Reading the interface between a nanobody and YjcQ

The target, YjcQ protein from Lachnospiraceae (possibly one domain of it): MEDLTREQQRFATTLYKIYLQNRDNSVKNPASLGDAPELQKDHFPEYDCDKITALCSALRDRGYLTYSNYDNIATIICLTDKTIIYMENRFVNGLKDVVTFLTKFI

The starting binder, a 117-residue nanobody: QVQLVESGGGLVQSGDSLRLSCTASGRTSSIGFMGWYRQAPGKRRELVADIFRDGSTDYADSVKGRFTISRDNTKDTVYLQMNSLKPEDTAVYYCNAFDVLRPRDYWGKGTQVTVSS

Predicted complex (target, then binder):
């Protein structure tokens, strides 16, 4: 994440929080985060969809997420395994309950 | 449940320092990070600093170089050392913690920091 600006890192952190919520809610593909308008409404009311798409583009260029482009808006936004592994090291490694966290979906 | 208790706020002069502390209690074993937010009157609550489980930190641009977040390695306590305070730093400061096993944020009740000219 050293290759990201502080704003891009905060964006990625929020996306990982959404991923965790999806896991907790037993969503079939927790890394699938939807489209920029849904993210804007639910998680980033301070941004417009063009800003969210620009942040997604920066993260995609560095392998942190994938998305499809529709009418200049990011759609079908998915976190990559690179991002999930990185964030687990950041948030989870060293927890007393790390085993519980890793086995929650097995 | 997690409860967060802040302390260390007060009224100080421009250029002074304050140290805030926040202690988490309850089911804290899956807290992945803790941090500080602030809210000035008429403004949105904004991130000030986070400290993550791996010890990495993040700071708002407006406080970088002046504020330092740190953590007691043996307790669920975080500190915010605020140096070179400015009137613009006047706000209610809230402690935040994020549980990664049951993903949700917890918030303290806040502590007022007021910086006079």
């Amino acid at each position: 994440m050293e290759d990201l600006t502080r704003e891009q890192q905060r964006f990625a952190t929020t996306l990982y929080k959404i991923y965790l919520q999806n896991r907790d809610n037993s969503v079939k593909n927790p890394a699938s985060l939807g489209d920029a308008p849904e993210l804007q409404k639910d998680h980033f009311p301070e941004y417009d969809c063009d800003k969210i798409t620009a942040l997604c583009s920066a993260l995609r260029d560095r392998g942190y997420l994938t998305y499809s482009n529709y009418d200049n808006i990011a759609t079908i936004i998915c976190l990559t395994d690179k991002t999930i592994i990185y964030m687990e090291n950041r948030f989870v490694n060293g927890l007393k309950d790390v085993v519980t966290f890793l086995t929650k979906f097995i | 449940q997690v409860q967060l208790v802040e302390s260390g706020g007060g009224l100080v002069q421009s250029g002074d320092s304050l140290r805030l502390s926040c202690t988490a209690s309850g089911r804290t074993s899956s807290i992945g990070f803790m941090g500080w937010y602030r809210q000035a009157p008429g403004k949105r609550r904004e991130l000030v600093a986070d400290i993550f489980r791996d010890g990495s930190t993040d700071y708002a641009d407006s406080v970088k170089g002046r504020f330092t977040i740190s953590r007691d390695n043996t307790k669920d306590t975080v500190y915010l050392q605020m140096n070179s305070l400015k009137p613009e730093d006047t706000a209610v400061y809230y402690c935040n913690a994020f549980d990664v096993l049951r993903p949700r944020d917890y918030w303290g009740k806040g502590t007022q920091v007021t910086v006079s000219s």

Residues are numbered sequentially along each chain, with no antibody numbering scheme. All structures and outcomes here are computed predictions, with no experiment behind them.

The site combines exposed hydrophobic side chains with charged ones. From CDR3, binder V100 sits among target L20, F91, L95 and F101, while binder F98 and P103 lie along the helix carrying target K17 and L20. Binder F33 in CDR1 and F52 in CDR2 both meet target F91. Binder D58, D61 and D105 form salt bridges with target R10, R6 and K17, respectively. Each variant is made from, and compared with, the current lead, which at first is the starting binder.

Does I31V/Y59P render the binder less effective at binding the target? No, it is predicted to be about equally effective. In CDR1, valine grazes target L95 just as isoleucine does. In CDR2, tyrosine brushes target R6 and R10, and proline brushes only R6. Binder V100 also loses its contact with target F91. Both changed positions seem peripheral enough to tolerate a smaller residue, but neither change is kept.

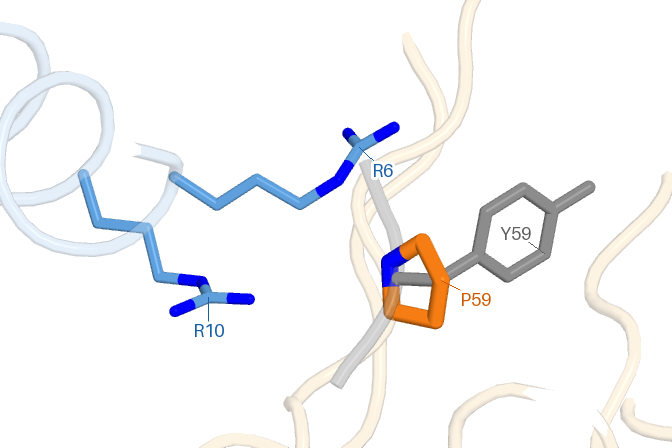
Y59P beside target R6 and R10, with the old side chain gray, the new one orange and target residues blue. Dashes in these pictures mark polar contacts in a single prediction; the text follows the consensus of the predictions, so the two can differ.

Does F52A/F98L/P103V make this binder stickier to the target? No, far less sticky in the prediction. In the current lead, binder F52 rests against target R90 and F91, binder F98 against target K17 and L20, and binder P103 against target L20, Q21 and D24. The variant cannot be placed reliably, so its contacts are unknown. Removing two aromatic rings and a loop-stiffening proline plausibly costs both buried surface and shape.

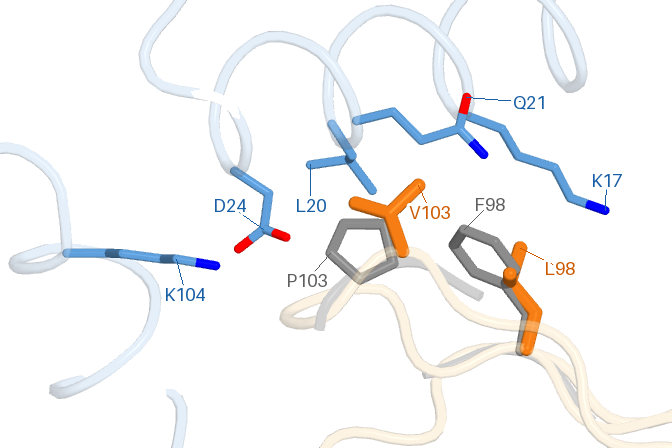
P103V and F98L laid onto the current lead's pose, with target K17, L20, Q21, D24 and K104.

In which direction does S56Q/V100D push binding? Sharply downward, by prediction, with no dependable binding arrangement. Aspartate would put a charge into the hydrophobic cluster around target L20 and F91, where it would shed water with little in return. Glutamine may also be too long to reproduce the hydrogen bond from binder S56 to target R90.

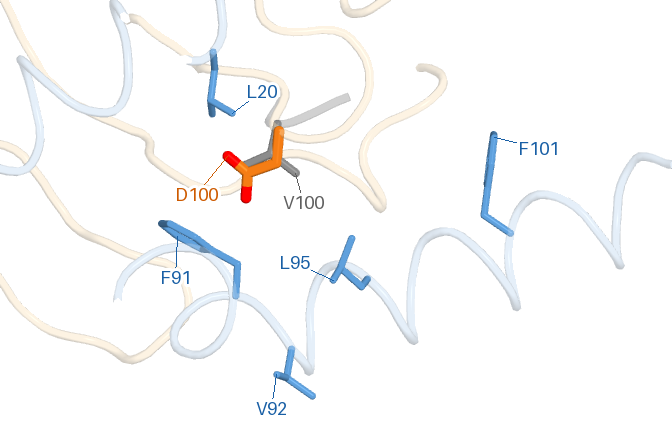
V100D among target L20, F91, V92, L95 and F101.

Quick sanity check on S29G/F33L/P103R: gain, loss, or wash? A large predicted loss. Glycine removes the hydroxyl with which binder S29 can bond to target D97, leucine replaces the ring lying against target K17 and F91, and a long, flexible arginine replaces the compact CDR3 proline. The variant's position is uncertain, and any of these changes could be responsible.

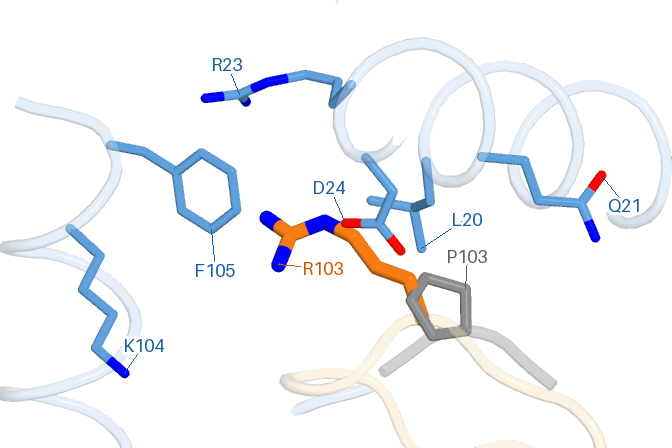
P103R near target L20, Q21, R23, D24, K104 and F105.

Does S30Y/F52L confer improved recognition of the target? No, predicted recognition is essentially unaffected. Binder S30 only skims target L95, whereas tyrosine lies against target D97 and hydrogen-bonds to it. Leucine at 52 keeps the contacts with target R90 and F91, suggesting that an aromatic ring is not essential there. Binder R102 also comes close to target K104, and that repulsion may offset the new bond. The current lead stays.

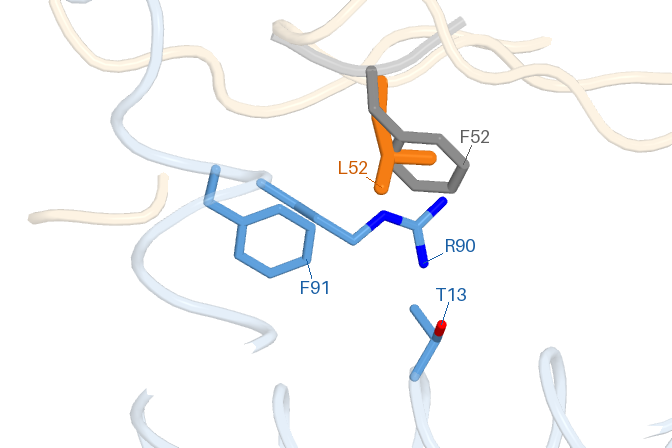
F52L with target T13, R90 and F91.

Does G32R/S56R/D105G render the binder less effective? Yes, it is predicted to be less effective. Binder G32 makes only a glancing contact with target F91, but the other changes disturb polar pairings: arginine at 56 would face the equally positive target R90, and glycine at 105 cannot form a salt bridge with target K17. Without a trustworthy placement, the charge mismatch remains an inference.

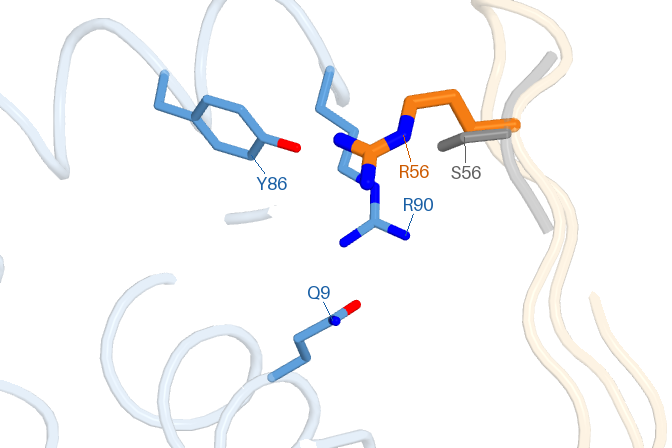
S56R laid onto the current lead's pose, with target Q9, Y86 and R90.

Does D54N/L101F make the binder stickier? No, it is modelled as less sticky. In the current lead, binder D54 lies against target R90, their backbones hydrogen-bonded, while binder L101 touches target T100 and makes a backbone hydrogen bond with target K104. Backbone bonds could in principle survive both changes. The lost negative charge or the bulkier ring may be the trouble, but the variant's contacts are too uncertain to tell.

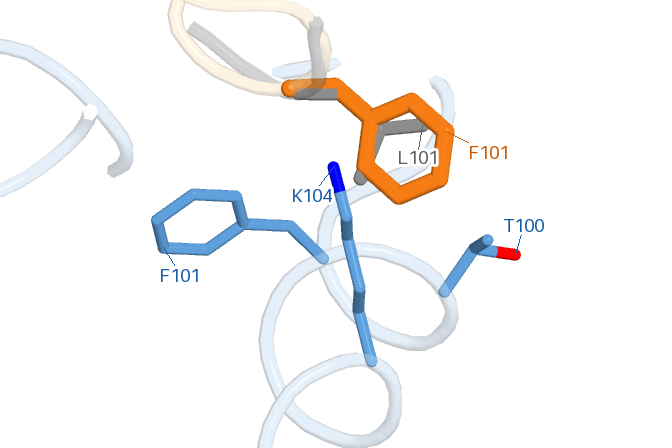
Binder L101F beside target T100, F101 and K104.

In which direction does S56R/P103S/D105P push binding? Far downward in the computed result, which offers no settled complex. Arginine again replaces the serine that bonds to target R90. In CDR3, the salt bridge to target K17 is given up, and proline effectively moves from 103 to 105. Because proline restricts the backbone, that move could reshape the loop.

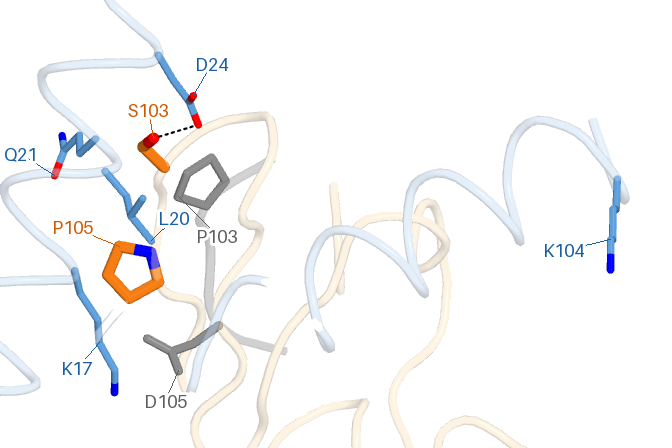
P103S and D105P with target K17, L20, Q21, D24 and K104.

Is S29V/S56R/V100Y a gain, a loss, or a wash? A heavy predicted loss. Valine cannot supply the side-chain hydrogen bond from binder S29 to target D97, and arginine at 56 may repel target R90. Tyrosine at 100 would need much more room than valine between target L20, F91 and L95. These are possible causes only, since no reliable fit emerges.

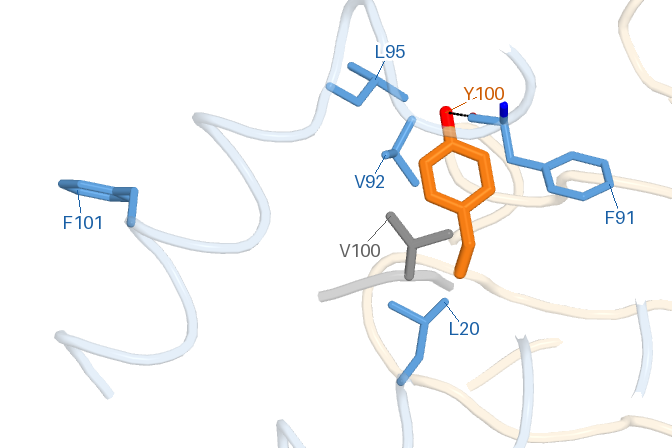
V100Y among target L20, F91, V92, L95 and F101.

Does V100F/P103K improve recognition of the target? No, predicted recognition worsens greatly, and the binder's orientation is unresolved. Both original residues are compact and share target L20. Phenylalanine preserves hydrophobicity, and lysine could in principle pair with target D24, so the result suggests that size and shape matter here beyond chemical compatibility.

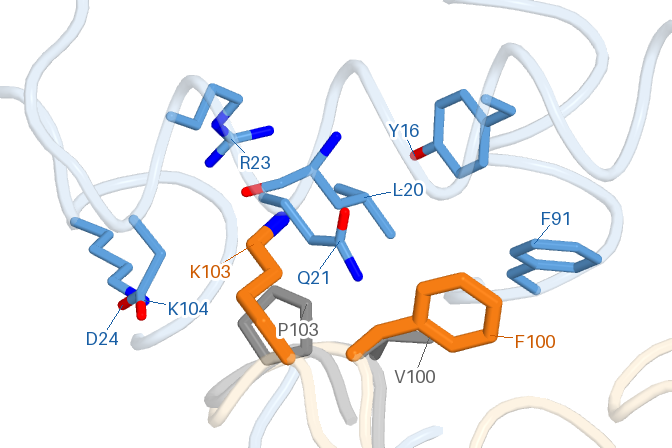
V100F and P103K laid onto the current lead's pose, with target residues including L20, Q21, D24 and F91.

Does S29Y/R53Y/F98E leave the binder less effective? Yes, it is expected to be far less effective. Tyrosines replace the serine bonded to target D97 and the arginine lying along target G94 and L95. Glutamate at 98 might attract target K17, but it lacks the broad nonpolar face that phenylalanine presents to that lysine and to target L20. No convincing complex is available to separate these effects.

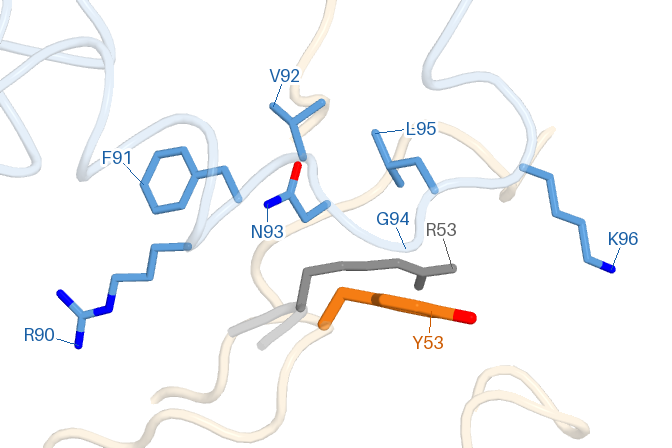
R53Y laid onto the current lead's pose, along target R90 through K96.

Does D54R/F98L make the binder stickier? No, much less sticky by prediction, with no well-defined placement. Reversing the charge at binder position 54 would set one arginine beside another, target R90. Leucine at 98 offers less surface than phenylalanine to target K17 and L20. F98L has now appeared in two large losses, though never alone.

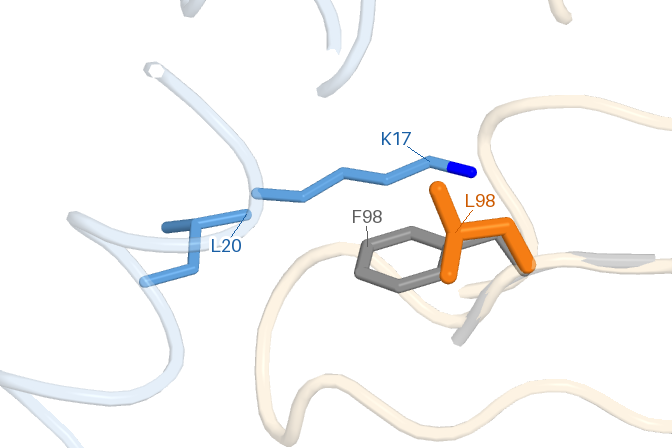
F98L laid onto the current lead's pose, with target K17 and L20.

In which direction does R53K/D58G push binding? Upward, according to the prediction. Lysine at 53 keeps arginine's contacts with target G94 and L95, and its backbone now hydrogen-bonds to that of target R90. Glycine at 58 gives up the salt bridge to target R10 and has no stable contact. Elsewhere, binder F52, F98 and L101 gain contacts with target T13, F91 and D97, respectively. A closer overall fit may outweigh the lost bridge, although neither change can be credited alone. This variant becomes the current lead.

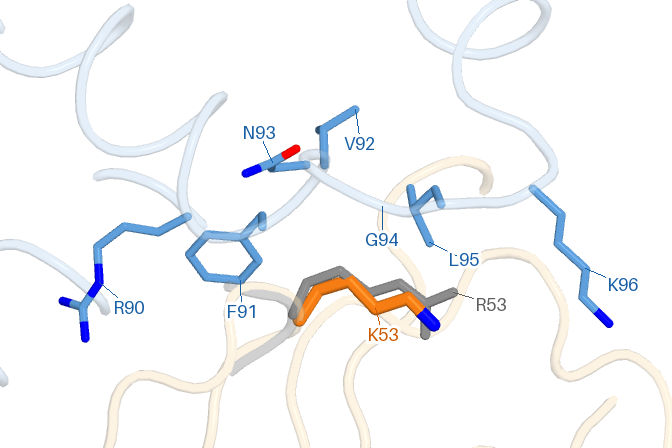
R53K along target R90 through K96.

A quick check on G32W/F52S/P103L: gain, loss, or wash? A large computed loss, leaving the binding geometry undetermined. Tryptophan may crowd the space beside target R90 and F91, while serine would cover little of the surface that binder F52 covers on target T13, R90 and F91. Leucine at 103 stays hydrophobic but lacks proline's backbone constraint.

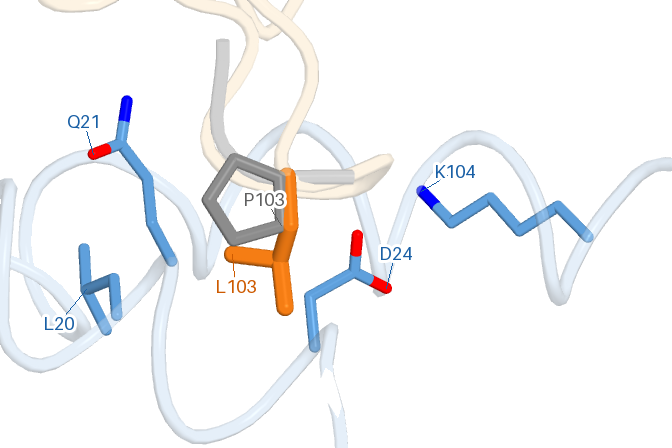
P103L with target L20, Q21, D24 and K104.

Does S56L/P103F confer better recognition? No, modelled recognition is far worse. Leucine has no hydroxyl to bond with target R90, and phenylalanine puts a large ring where proline fits against target L20, Q21 and D24. The new contacts cannot be established, but adding hydrophobic bulk appears a poor trade for these particular fits.

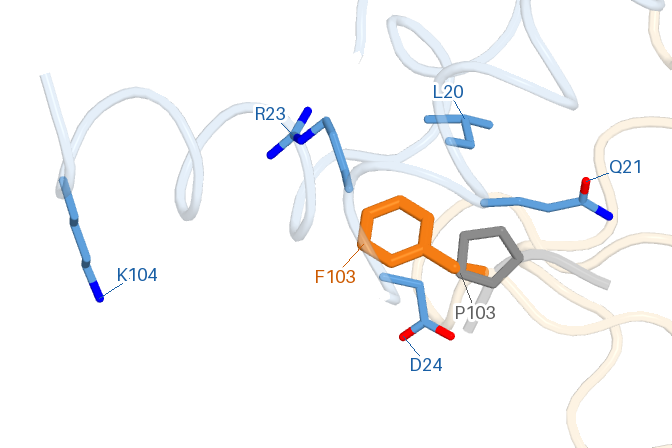
P103F near target L20, Q21, R23, D24 and K104.

Does S29D/G32R/G58D render the binder less effective? No, it is predicted to be more effective. Where glycine at 32 only grazes target R90 and F91, arginine hydrogen-bonds to the backbone of target F91, V92 and N93 and lies against F91 and L95. A helix ends here, and the exposed carbonyls typical of such an end suit arginine's positive, hydrogen-donating tip. Aspartate at 29 trades serine's bond to target D97 for contact with target K96 and a bond to its backbone. Aspartate at 58 restores the salt bridge to target R10.

Nearby, binder D54 gains a salt bridge with target R90 and binder F33 reaches target T13, while binder F52 loses target T13 and R90 and binder R44 loses target E46. The arginine network is an attractive explanation, but it is not isolated, and G32R earlier accompanied a loss alongside S56R/D105G. All three changes carry forward into the current lead, joining R53K.

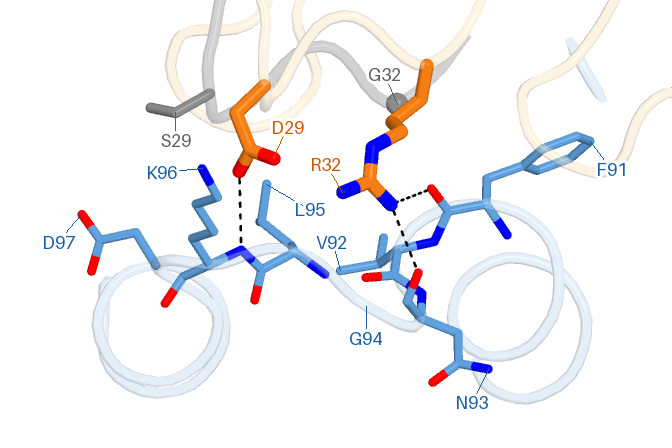
G32R and S29D along target F91 through D97.

Does F52Y/F98W/V100I make this binder stickier? No, far less sticky in the model. In the current lead, binder F52 meets target F91, binder F98 meets target K17, and binder V100 meets target L20. Each replacement is chemically similar but larger, so crowding is plausible, though the variant has no reliable structure to confirm it.

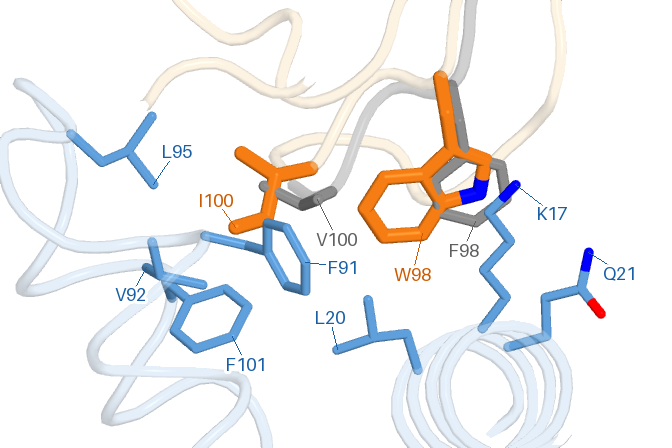
V100I and F98W laid onto the current lead's pose, with target residues including K17, L20, F91 and L95.

In which direction does F98W/V100I push binding? Steeply downward in the prediction, again without a credible placement. Binder F52 is untouched here, so F52Y is not needed for a large loss: the CDR3 pair suffices. The surface around target K17 and L20 may have no room for the wider ring, the extra carbon of isoleucine, or both together.

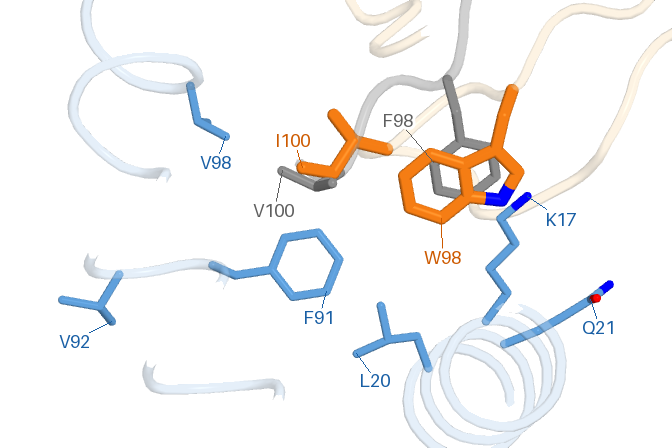
V100I and F98W with target K17, L20, Q21, F91, V92 and V98.

Is R32D/D58Y a gain, a loss, or a wash? A large predicted loss. Aspartate at 32 still touches target F91 but cannot donate arginine's hydrogen bonds to the target backbone. Tyrosine at 58 rests against target R10 without a salt bridge. The binder shifts, separating its D29 from target K96 and its L101 from target D97. New salt bridges from binder D50 and D105 to target R10 and K17 apparently do not compensate, and the current lead stays.

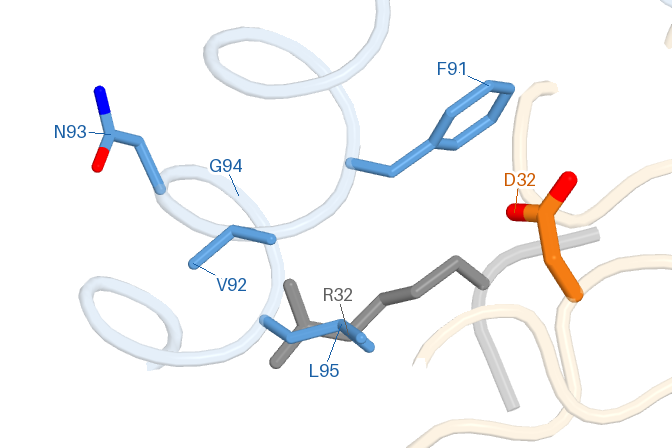
R32D beside target F91 through L95.

The best design overall is the starting nanobody with S29D/G32R/R53K, position 58 having returned to aspartate. Its predicted binding is far better than that of the start, and its modelled interface carries moderate confidence.

Its sequence: QVQLVESGGGLVQSGDSLRLSCTASGRTDSIRFMGWYRQAPGKRRELVADIFKDGSTDYADSVKGRFTISRDNTKDTVYLQMNSLKPEDTAVYYCNAFDVLRPRDYWGKGTQVTVSS

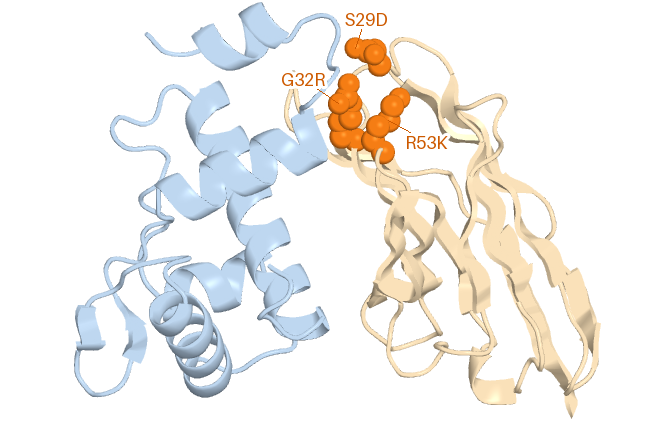
The whole final complex, with the target pale blue, the binder pale orange and side chains that differ from the start as orange spheres.

The predictions favor a binder that engages the target backbone from F91 to K96, with arginine at binder position 32 and aspartate at 29, accompanied by lysine at 53. They also favor acidic partners for the target's arginines: binder D54 for R90, D58 for R10 and D61 for R6, with the small binder S56 adding a hydrogen bond to target R90. Not every salt bridge is indispensable, since one improvement comes without binder D58.

For the hydrophobic part of the site, the predictions favor keeping binder F33 against target K17 and F91, and a hydrophobic residue at 52, where leucine is tolerated alongside S30Y. In CDR3, they favor phenylalanine at 98, valine at 100 and proline at 103 along the target helix from K17 to D24, with leucine at 101 against target T100 and F101.

The changes to avoid, on these predictions, are added bulk or charge at binder position 100, resizing binder F98, replacing binder P103 or S56, and positive charge at 54 or 56 facing target R90. Because every variant combines changes, these preferences are inferred from patterns and remain untested one residue at a time.